# Side-chain swaps in a nanobody against a Eubacteriales polyketide cyclase

Target polyketide cyclase sequence: MKKFEAQVSLMTGKSDKEIWDIWTDIANWTKWDDSTKVEIDGAFQVGSTIRCHTEGDDEPRCMTIVSVKENEEFTDQTVLPFGKITTSHIIKSFEGNIQVTHKIVAEMNDDMAAMFGTEIFPHIQSGIFEALNRLINL

Starting nanobody (VHH) sequence: DVQLQESGGGLVQAGGSLRLSCAASGSLDRKLVVGWWRQAPGKEREFVARIFKSGTTDLADSVKGRFTISIDSAENTLALQMNRLKPEDTAVYYCFAAKYSEYWGQGTQVTVSS

Here is the predicted structure of the unmutated complex.
Amino acid sequence: MKKFEAQVSLMTGKSDKEIWDIWTDIANWTKWDDSTKVEIDGAFQVGSTIRCHTEGDDEPRCMTIVSVKENEEFTDQTVLPFGKITTSHIIKSFEGNIQVTHKIVAEMNDDMAAMFGTEIFPHIQSGIFEALNRLINL
Amino acid sequence: DVQLQESGGGLVQAGGSLRLSCAASGSLDRKLVVGWWRQAPGKEREFVARIFKSGTTDLADSVKGRFTISIDSAENTLALQMNRLKPEDTAVYYCFAAKYSEYWGQGTQVTVSS
């Protein structure tokens, strides 16, 4: 099992409640995320599944919410045939301002790790910055 | 939901060649990995060959130099060219594809007579 980590933190003039409202408004994730459609099966709570559809894919990415602290953080997890991806979303006060962090930890089976790290993860790294930048500028 | 259908199996004499094909209902070149696994009678299913999204190929040591794996993007098919076949290659061959989920075909029988 090999780990790949990336995170981005940006300062924003939005309040913690404004950021929380953006994160929990699942159908409108397409305004900041690269998904073409996003759905949730139930309330925004631990155990619920978020389904992200991407252009050209014939199946959605299914993410399970594993942690929720209102106006502070939520974490989701995607189980894959070759590993798992954990995505953390965190709001913190930093020197009187709001800092928003998106963090990805990918754990890959050893035989998949070289391909994933070379061909897939660099795109994930660039994507998380672009998505968070769009989010704070909504 | 992706469906995989193998074809091209059959009976062949040792030293001969066979080409397996796998047709897919979803785009194979959008998957992170596609490939072939096989299962001989009384044995566990074993890896044969795979192609990653990057185009990098990986083959089991037992088939290196004899088997070639390829994708035809225009036809959306995965192929396994099997040369210099041995009786030990006798198995059911399964097409495999994965991205967020994994998908398996129903298998095609390859029998190599001595």
């Amino acid at each position: 099992m090999k780990k790949f980590e990336a995170q981005v933190s940006l300062m924003t003039g939005k309040s913690d409640k404004e950021i929380w409202d953006i994160w929990t408004d699942i159908a409108n994730w397409t305004k900041w995320d690269d998904s073409t459609k996003v759905e949730i099966d139930g309330a925004f709570q631990v155990g619920s599944t978020i389904r992200c559809h991407t252009e050209g894919d014939d199946e959605p990415r299914c993410m399970t919410i594993v942690s929720v602290k209102e106006n502070e953080e939520f974490t989701d997890q995607t189980v894959l045939p070759f590993g798992k991806i954990t995505t953390s979303h965190i709001i913190k006060s930093f020197e009187g301002n709001i800092q928003v962090t998106h963090k990805i930890v990918a754990e890959m089976n050893d035989d998949m790790a070289a391909m994933f790290g070379t061909e897939i993860f660099p795109h994930i790294q660039s994507g998380i910055f672009e998505a968070l930048n769009r989010l704070i500028n909504l | 939901d992706v469906q995989l259908q193998e074809s091209g199996g059959g009976l062949v004499q040792a030293g001969g060649s066979l080409r397996l094909s796998c047709a897919a209902s979803g785009s194979l070149d959008r998957k992170l990995v596609v490939g072939w696994w096989r299962q001989a009678p009384g044995k566990e299913r074993e890896f044969v060959a795979r192609i990653f999204k990057s185009g990098t190929t990986d083959l089991a040591d037992s088939v290196k130099g004899r088997f070639t794996i390829s994708i035809d993007s225009a036809e959306n098919t995965l192929a396994l060219q099997m040369n210099r076949l041995k009786p030990e290659d006798t198995a059911v061959y399964y097409c495999f594809a994965a991205k967020y989920s994994e998908y398996w075909g129903q298998g095609t029988q390859v029998t190599v007579s001595s």

The site on the target includes an acidic stretch from G56 to R61, a nonpolar segment from V79 to F82, and the helical residues D111, M112, M115, E119 and I120. Target residues are labelled as such below, and all others belong to the binder. Numbering runs sequentially along each chain and follows no antibody scheme.

All structures and binding effects described here are computed rather than measured. Each candidate is compared with the baseline, the best design so far.

## R50G+S101F

In the starting design, R50 in CDR2 forms a salt bridge with target D111, and S101 in CDR3 hydrogen-bonds to target E59. The candidate is a weaker predicted binder than this baseline.

G50 makes no lasting contact, while F101 rests against target E59 and C62. The new packing may not repay the two lost polar interactions.

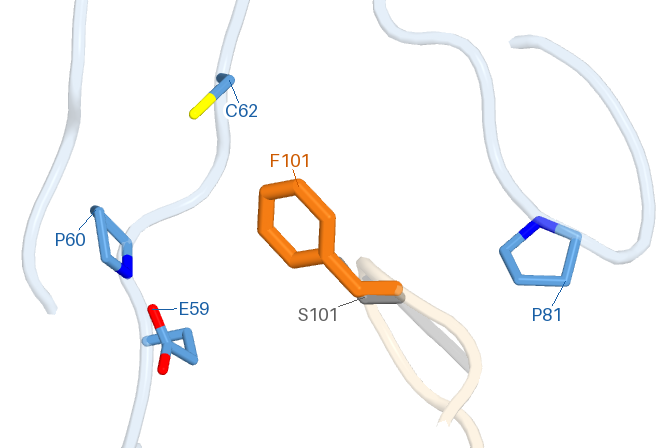
S101F near target E59, P60, C62 and P81, with the old side chain gray, the new one orange and target residues blue. Each close-up shows one of several predicted models, with close polar atoms joined by dashes; some don't hold up in repeat predictions, and the text doesn't count them.

## L32A+Y100D

L32 in CDR1 lies against target F82 and I120. Y100 in CDR3 covers target E59, P60 and R61, with a backbone hydrogen bond to the first. Computationally, the pair looks like a large downgrade.

No reliable binding geometry emerges. Alanine probably gives up nonpolar contact, while aspartate would bring negative charge to an acidic loop.

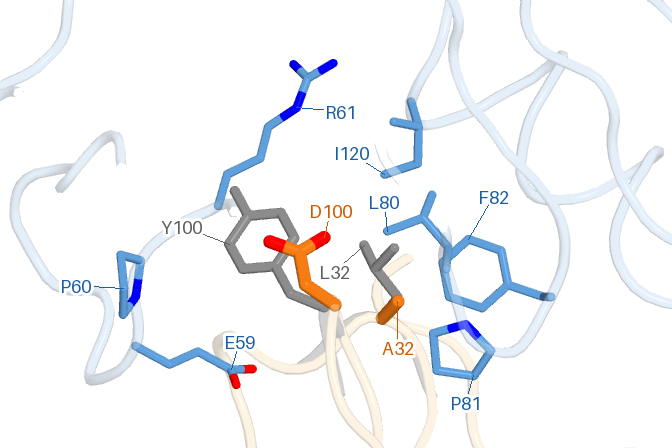
Y100D and L32A laid onto the baseline pose, near target E59 to R61, F82 and I120.

## L32H+R50N

These swaps replace the leucine touching target F82 and I120 and the arginine paired with target D111. According to the model, they likely diminish binding.

H32 finds no steady partner, N50 touches target M115, and Y100 gains a hydrogen bond to target D57. These gains seem too small to replace the nonpolar packing and salt bridge.

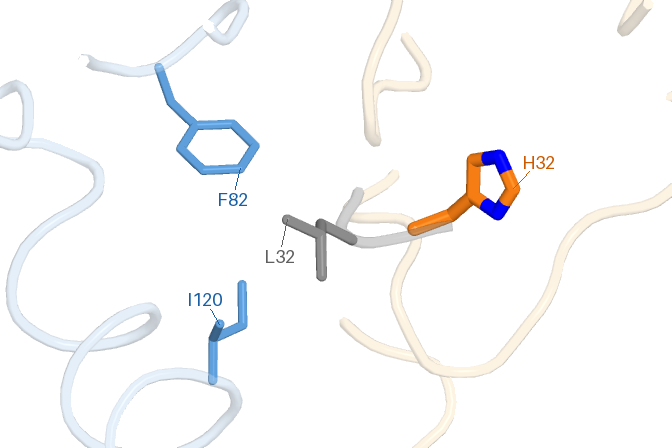
L32H beside target F82 and I120.

## A98W+Y103H

In CDR3, A98 touches target P81, while Y103 both packs against and hydrogen-bonds to target E59. The prediction for this candidate is a probable impairment.

W98 contacts target L80 instead, H103 keeps both interactions, and Y100 adds a hydrogen bond to target D57. The contacts do not explain the decline.

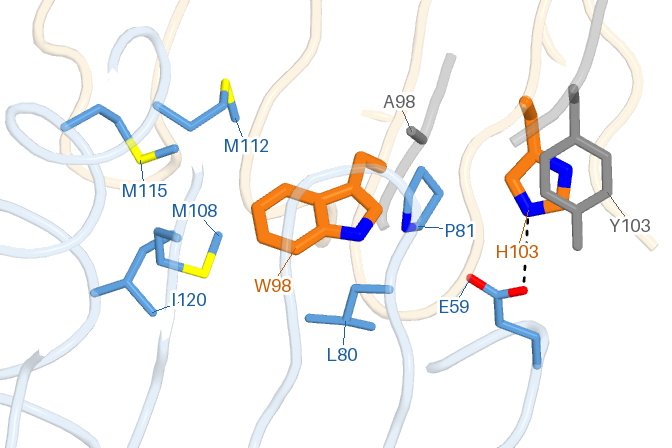
A98W and Y103H with target residues including E59, L80, P81 and M112.

## R50I+S101M

R50 pairs with target D111 and S101 bonds to target E59, and both become nonpolar here. Carrying these swaps, the binder is predicted to interact far more weakly than the baseline.

The model cannot place this candidate with confidence. Losing the salt bridge is a plausible cause, since every replacement of R50 so far accompanies a decline, though none occurs alone.

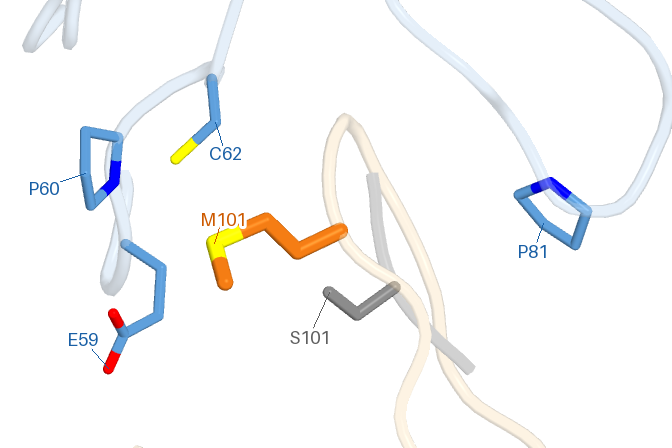
S101M near target E59, P60, C62 and P81.

## L32I+Y100L

L32 contacts target F82 and I120, and Y100 spans target E59 to R61. Predicted binding worsens with these swaps.

I32 keeps both partners and adds target M115, and framework residue V2 reaches target D58. L100, however, loses target P60 and the backbone hydrogen bond to target E59, making the tyrosine's removal the likelier cost.

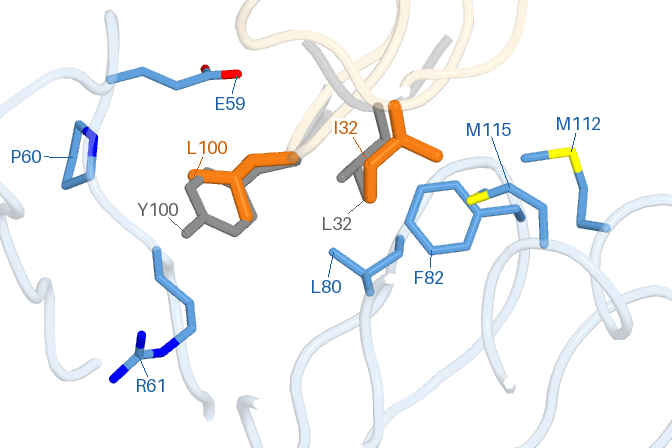
Y100L and L32I with target residues including E59 to R61, F82 and M115.

## S27T+S101V

S27 in CDR1 makes a backbone hydrogen bond to target D58, and S101 hydrogen-bonds to target E59. This candidate is a stronger predicted binder and becomes the baseline.

T27 preserves the backbone bond, V101 packs against target E59, and V2 gains contact with target D58. A compact nonpolar group may suit the glutamate's carbon chain better than a hydroxyl does, although T27 could also contribute.

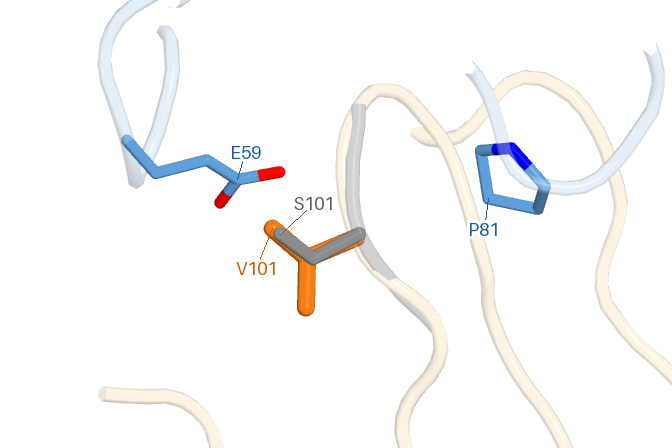
S101V beside target E59 and P81.

## L32E+A98S+Y103S

In the new baseline, L32 touches target F82 and I120, A98 touches target P81 and F82, and Y103 bonds to target E59. In silico, the three swaps look like a major downgrade.

E32 retains only target I120, S98 merely grazes its partners, and S103 has no stable contact. Packing also disappears between V2 and target D58, V33 and target F82, and S54 and target E119. Polar groups probably suit the nonpolar patch poorly, and serine lacks tyrosine's reach.

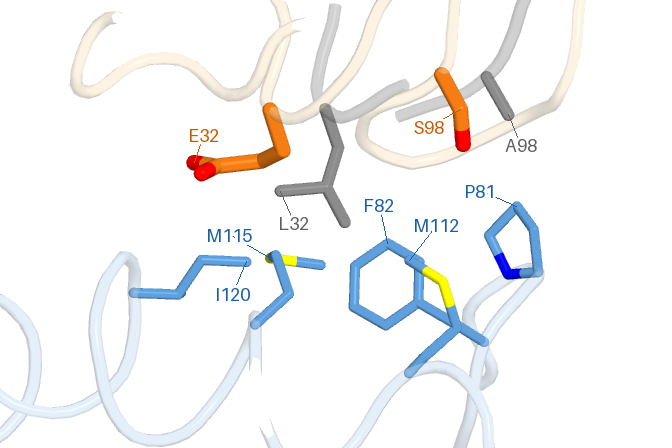
L32E and A98S near target P81, F82, M112, M115 and I120.

## V33A+S54G

V33 in CDR1 sits against target F82, and S54 in CDR2 against target E119. The model indicates that trimming both likely enhances binding, so the swaps carry forward.

A33 and G54 only brush those partners, but R50 now packs against target D111, and K53 against target M115 and I120. The smaller residues may let CDR2 settle closer to the helical surface.

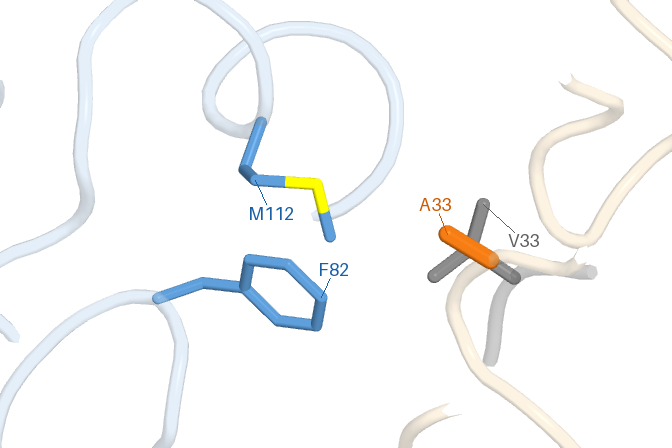
V33A beside target F82 and M112.

## F52M+G54R

F52 in CDR2 rests on target M112 and M115, while G54 hardly reaches target E119. The computed outcome is a probable severe impairment.

With no dependable pose, the cause is uncertain. Methionine may not reproduce the ring's broad contact, and arginine may crowd the interface despite the negative charge nearby.

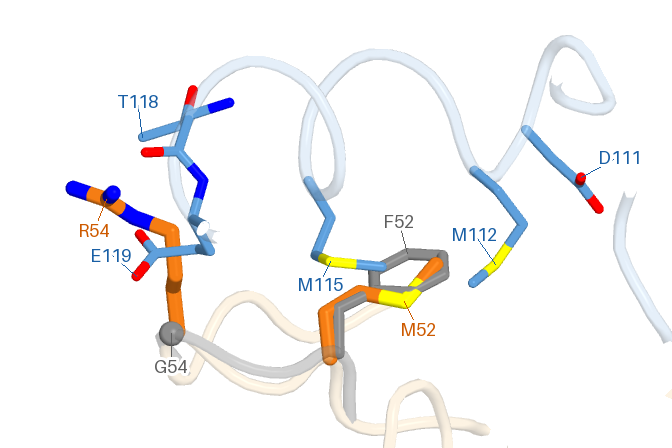
F52M and G54R laid onto the baseline pose, near target D111, M112, M115, T118 and E119.

## K31M+L32V+G54S

K31 in CDR1 forms a salt bridge with target D58, L32 contacts target F82, M115 and I120, and G54 skims target E119. With these swaps, the modelled interaction is weaker than the baseline's.

M31 loses the salt bridge and V32 loses target M115. S54 regains target E119, but the recently added R50 and K53 packing vanishes, consistent with glycine allowing a closer fit. Y100 gains packing on target D57, and D1 gains a backbone hydrogen bond to target E59, though this brings like charges together.

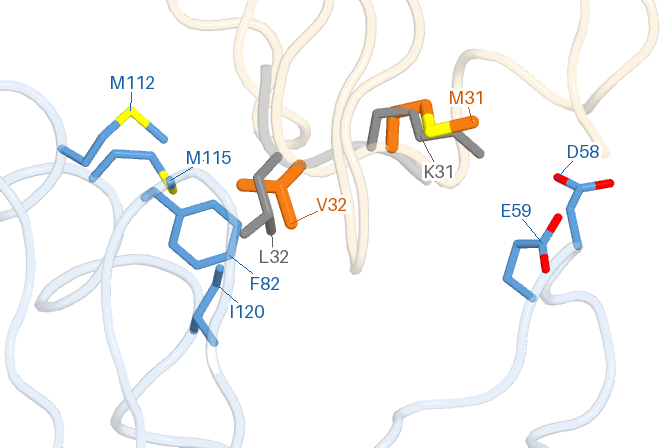
L32V and K31M with target residues including D58, F82, M115 and I120.

## K53I+V101S

K53 in CDR2 lies along target M115 and I120, and V101 against target E59. Binding is expected to worsen with this pair.

I53 keeps only target M115, S101 recovers its hydrogen bond to target E59, and V2 leaves target D58. Lysine's longer carbon chain may span the helix better, and the restored bond apparently does not offset the lost packing.

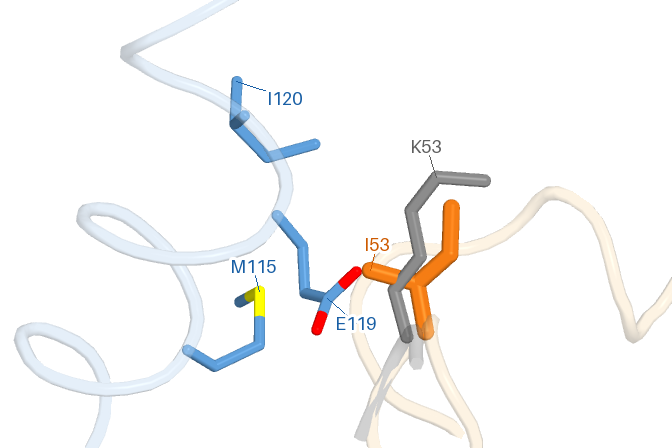
K53I near target M115, E119 and I120.

## A33W+K99H+Y100N

A33 lightly touches target F82, and K99 in CDR3 forms a salt bridge with target D57. Y100 hydrogen-bonds to target D57 and E59 and covers target E59 to R61 and L80. The candidate is a far weaker predicted binder than the baseline.

Its placement is unresolved. Mostly neutral histidine and small asparagine probably loosen the hold on the acidic loop, and tryptophan may not fit.

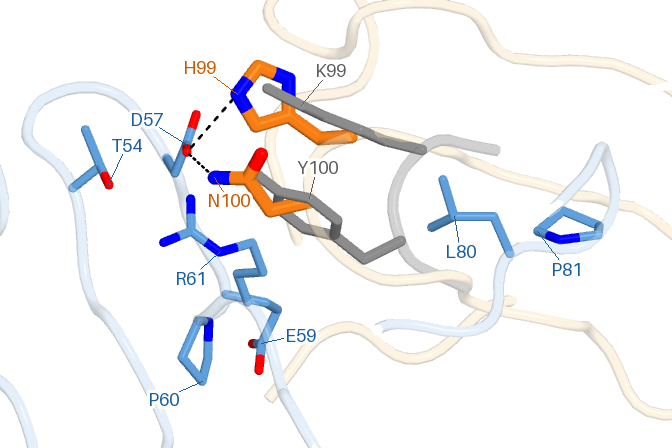
Y100N and K99H with target residues including D57, E59, P60, R61 and L80.

## R30Y+F52Y+G54N

R30 in CDR1 hydrogen-bonds to the backbone of target E55 and G56 and pairs with target D57. F52 contacts target M112 and M115, and G54 sits at the edge of target E119. By computation, the combination looks like a large downgrade.

No trustworthy pose is available to separate the effects. The lost arginine contacts, a hydroxyl near the methionines or added bulk at position 54 could each matter.

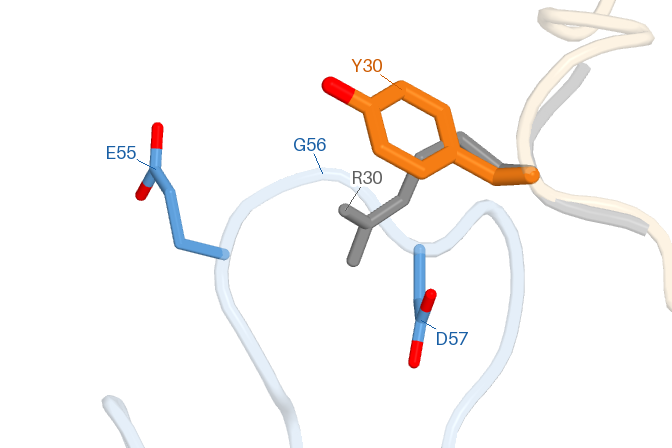
R30Y laid onto the baseline pose, beside target E55, G56 and D57.

## T27S+R30S+A33V

T27 makes a backbone hydrogen bond to target D58, R30 engages target E55 to D57, and A33 grazes target F82. The model suggests these swaps likely enhance binding, and the candidate becomes the baseline.

S27 keeps the backbone bond, S30 only brushes target G56 to D58, and V33 now packs against target M112. That packing may help, but the contacts do not clearly explain the gain. The arginine's polar network appears dispensable in this setting.

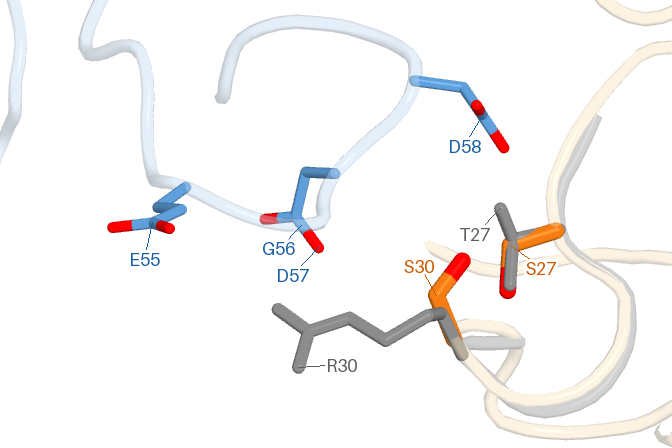
R30S and T27S near target E55, G56, D57 and D58.

## V33A+V101S

V33 touches target M112, and V101 touches target E59. The prediction is a probable impairment, so the baseline stands.

A33 still contacts target M112, while S101 trades packing for a hydrogen bond and V2 loses target D58. Both candidates that restore S101 decline, which points toward valine at this position without isolating its effect.

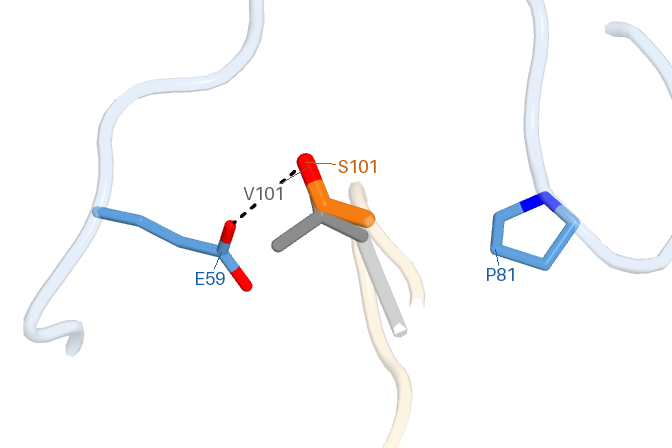
V101S beside target E59 and P81.

## The resulting design: R30S+S54G+S101V

Best design overall: DVQLQESGGGLVQAGGSLRLSCAASGSLDSKLVVGWWRQAPGKEREFVARIFKGGTTDLADSVKGRFTISIDSAENTLALQMNRLKPEDTAVYYCFAAKYVEYWGQGTQVTVSS

This design comes from the T27S+R30S+A33V candidate. Positions 27 and 33 are back to their original residues, leaving R30S+S54G+S101V as the net change. Its predicted binding is far better than that of the starting design, and its interface is modelled with confidence.

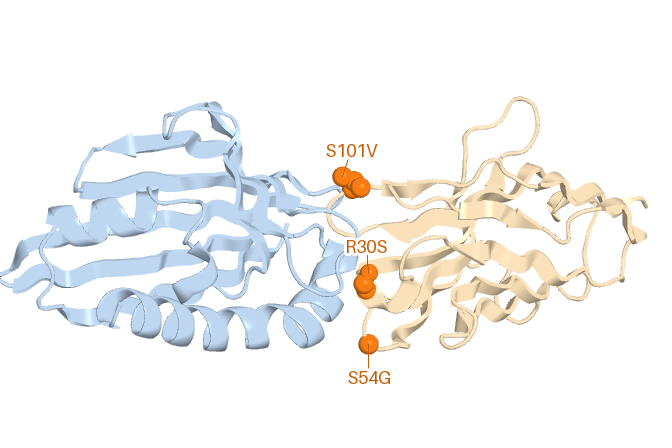
The whole final complex, with the target pale blue, the binder pale orange and side chains that differ from the start as orange spheres.

## What this target wants from a binder

Every candidate combines swaps, so preferences at single positions are inferences. Along the acidic loop, the predictions favor positive charges at K31 and K99, facing target D58 and D57 respectively. They also favor tyrosines at 100 and 103, which combine packing with hydrogen bonds, and a compact nonpolar V101 against target E59.

Across target F82 and the helical surface, they favor leucine at 32, phenylalanine at 52, the long chain of K53, and R50 paired with target D111. Glycine appears to suit position 54, serine suffices at 30, and position 33 accepts valine or alanine.

The predictions argue against shrinking L32 or making it polar, replacing Y100, removing the charges at 31, 50 or 99, and adding bulk at 33, 54 or 98. An extra hydrogen bond is not in itself a sign of better predicted binding, especially when it comes at the expense of packing.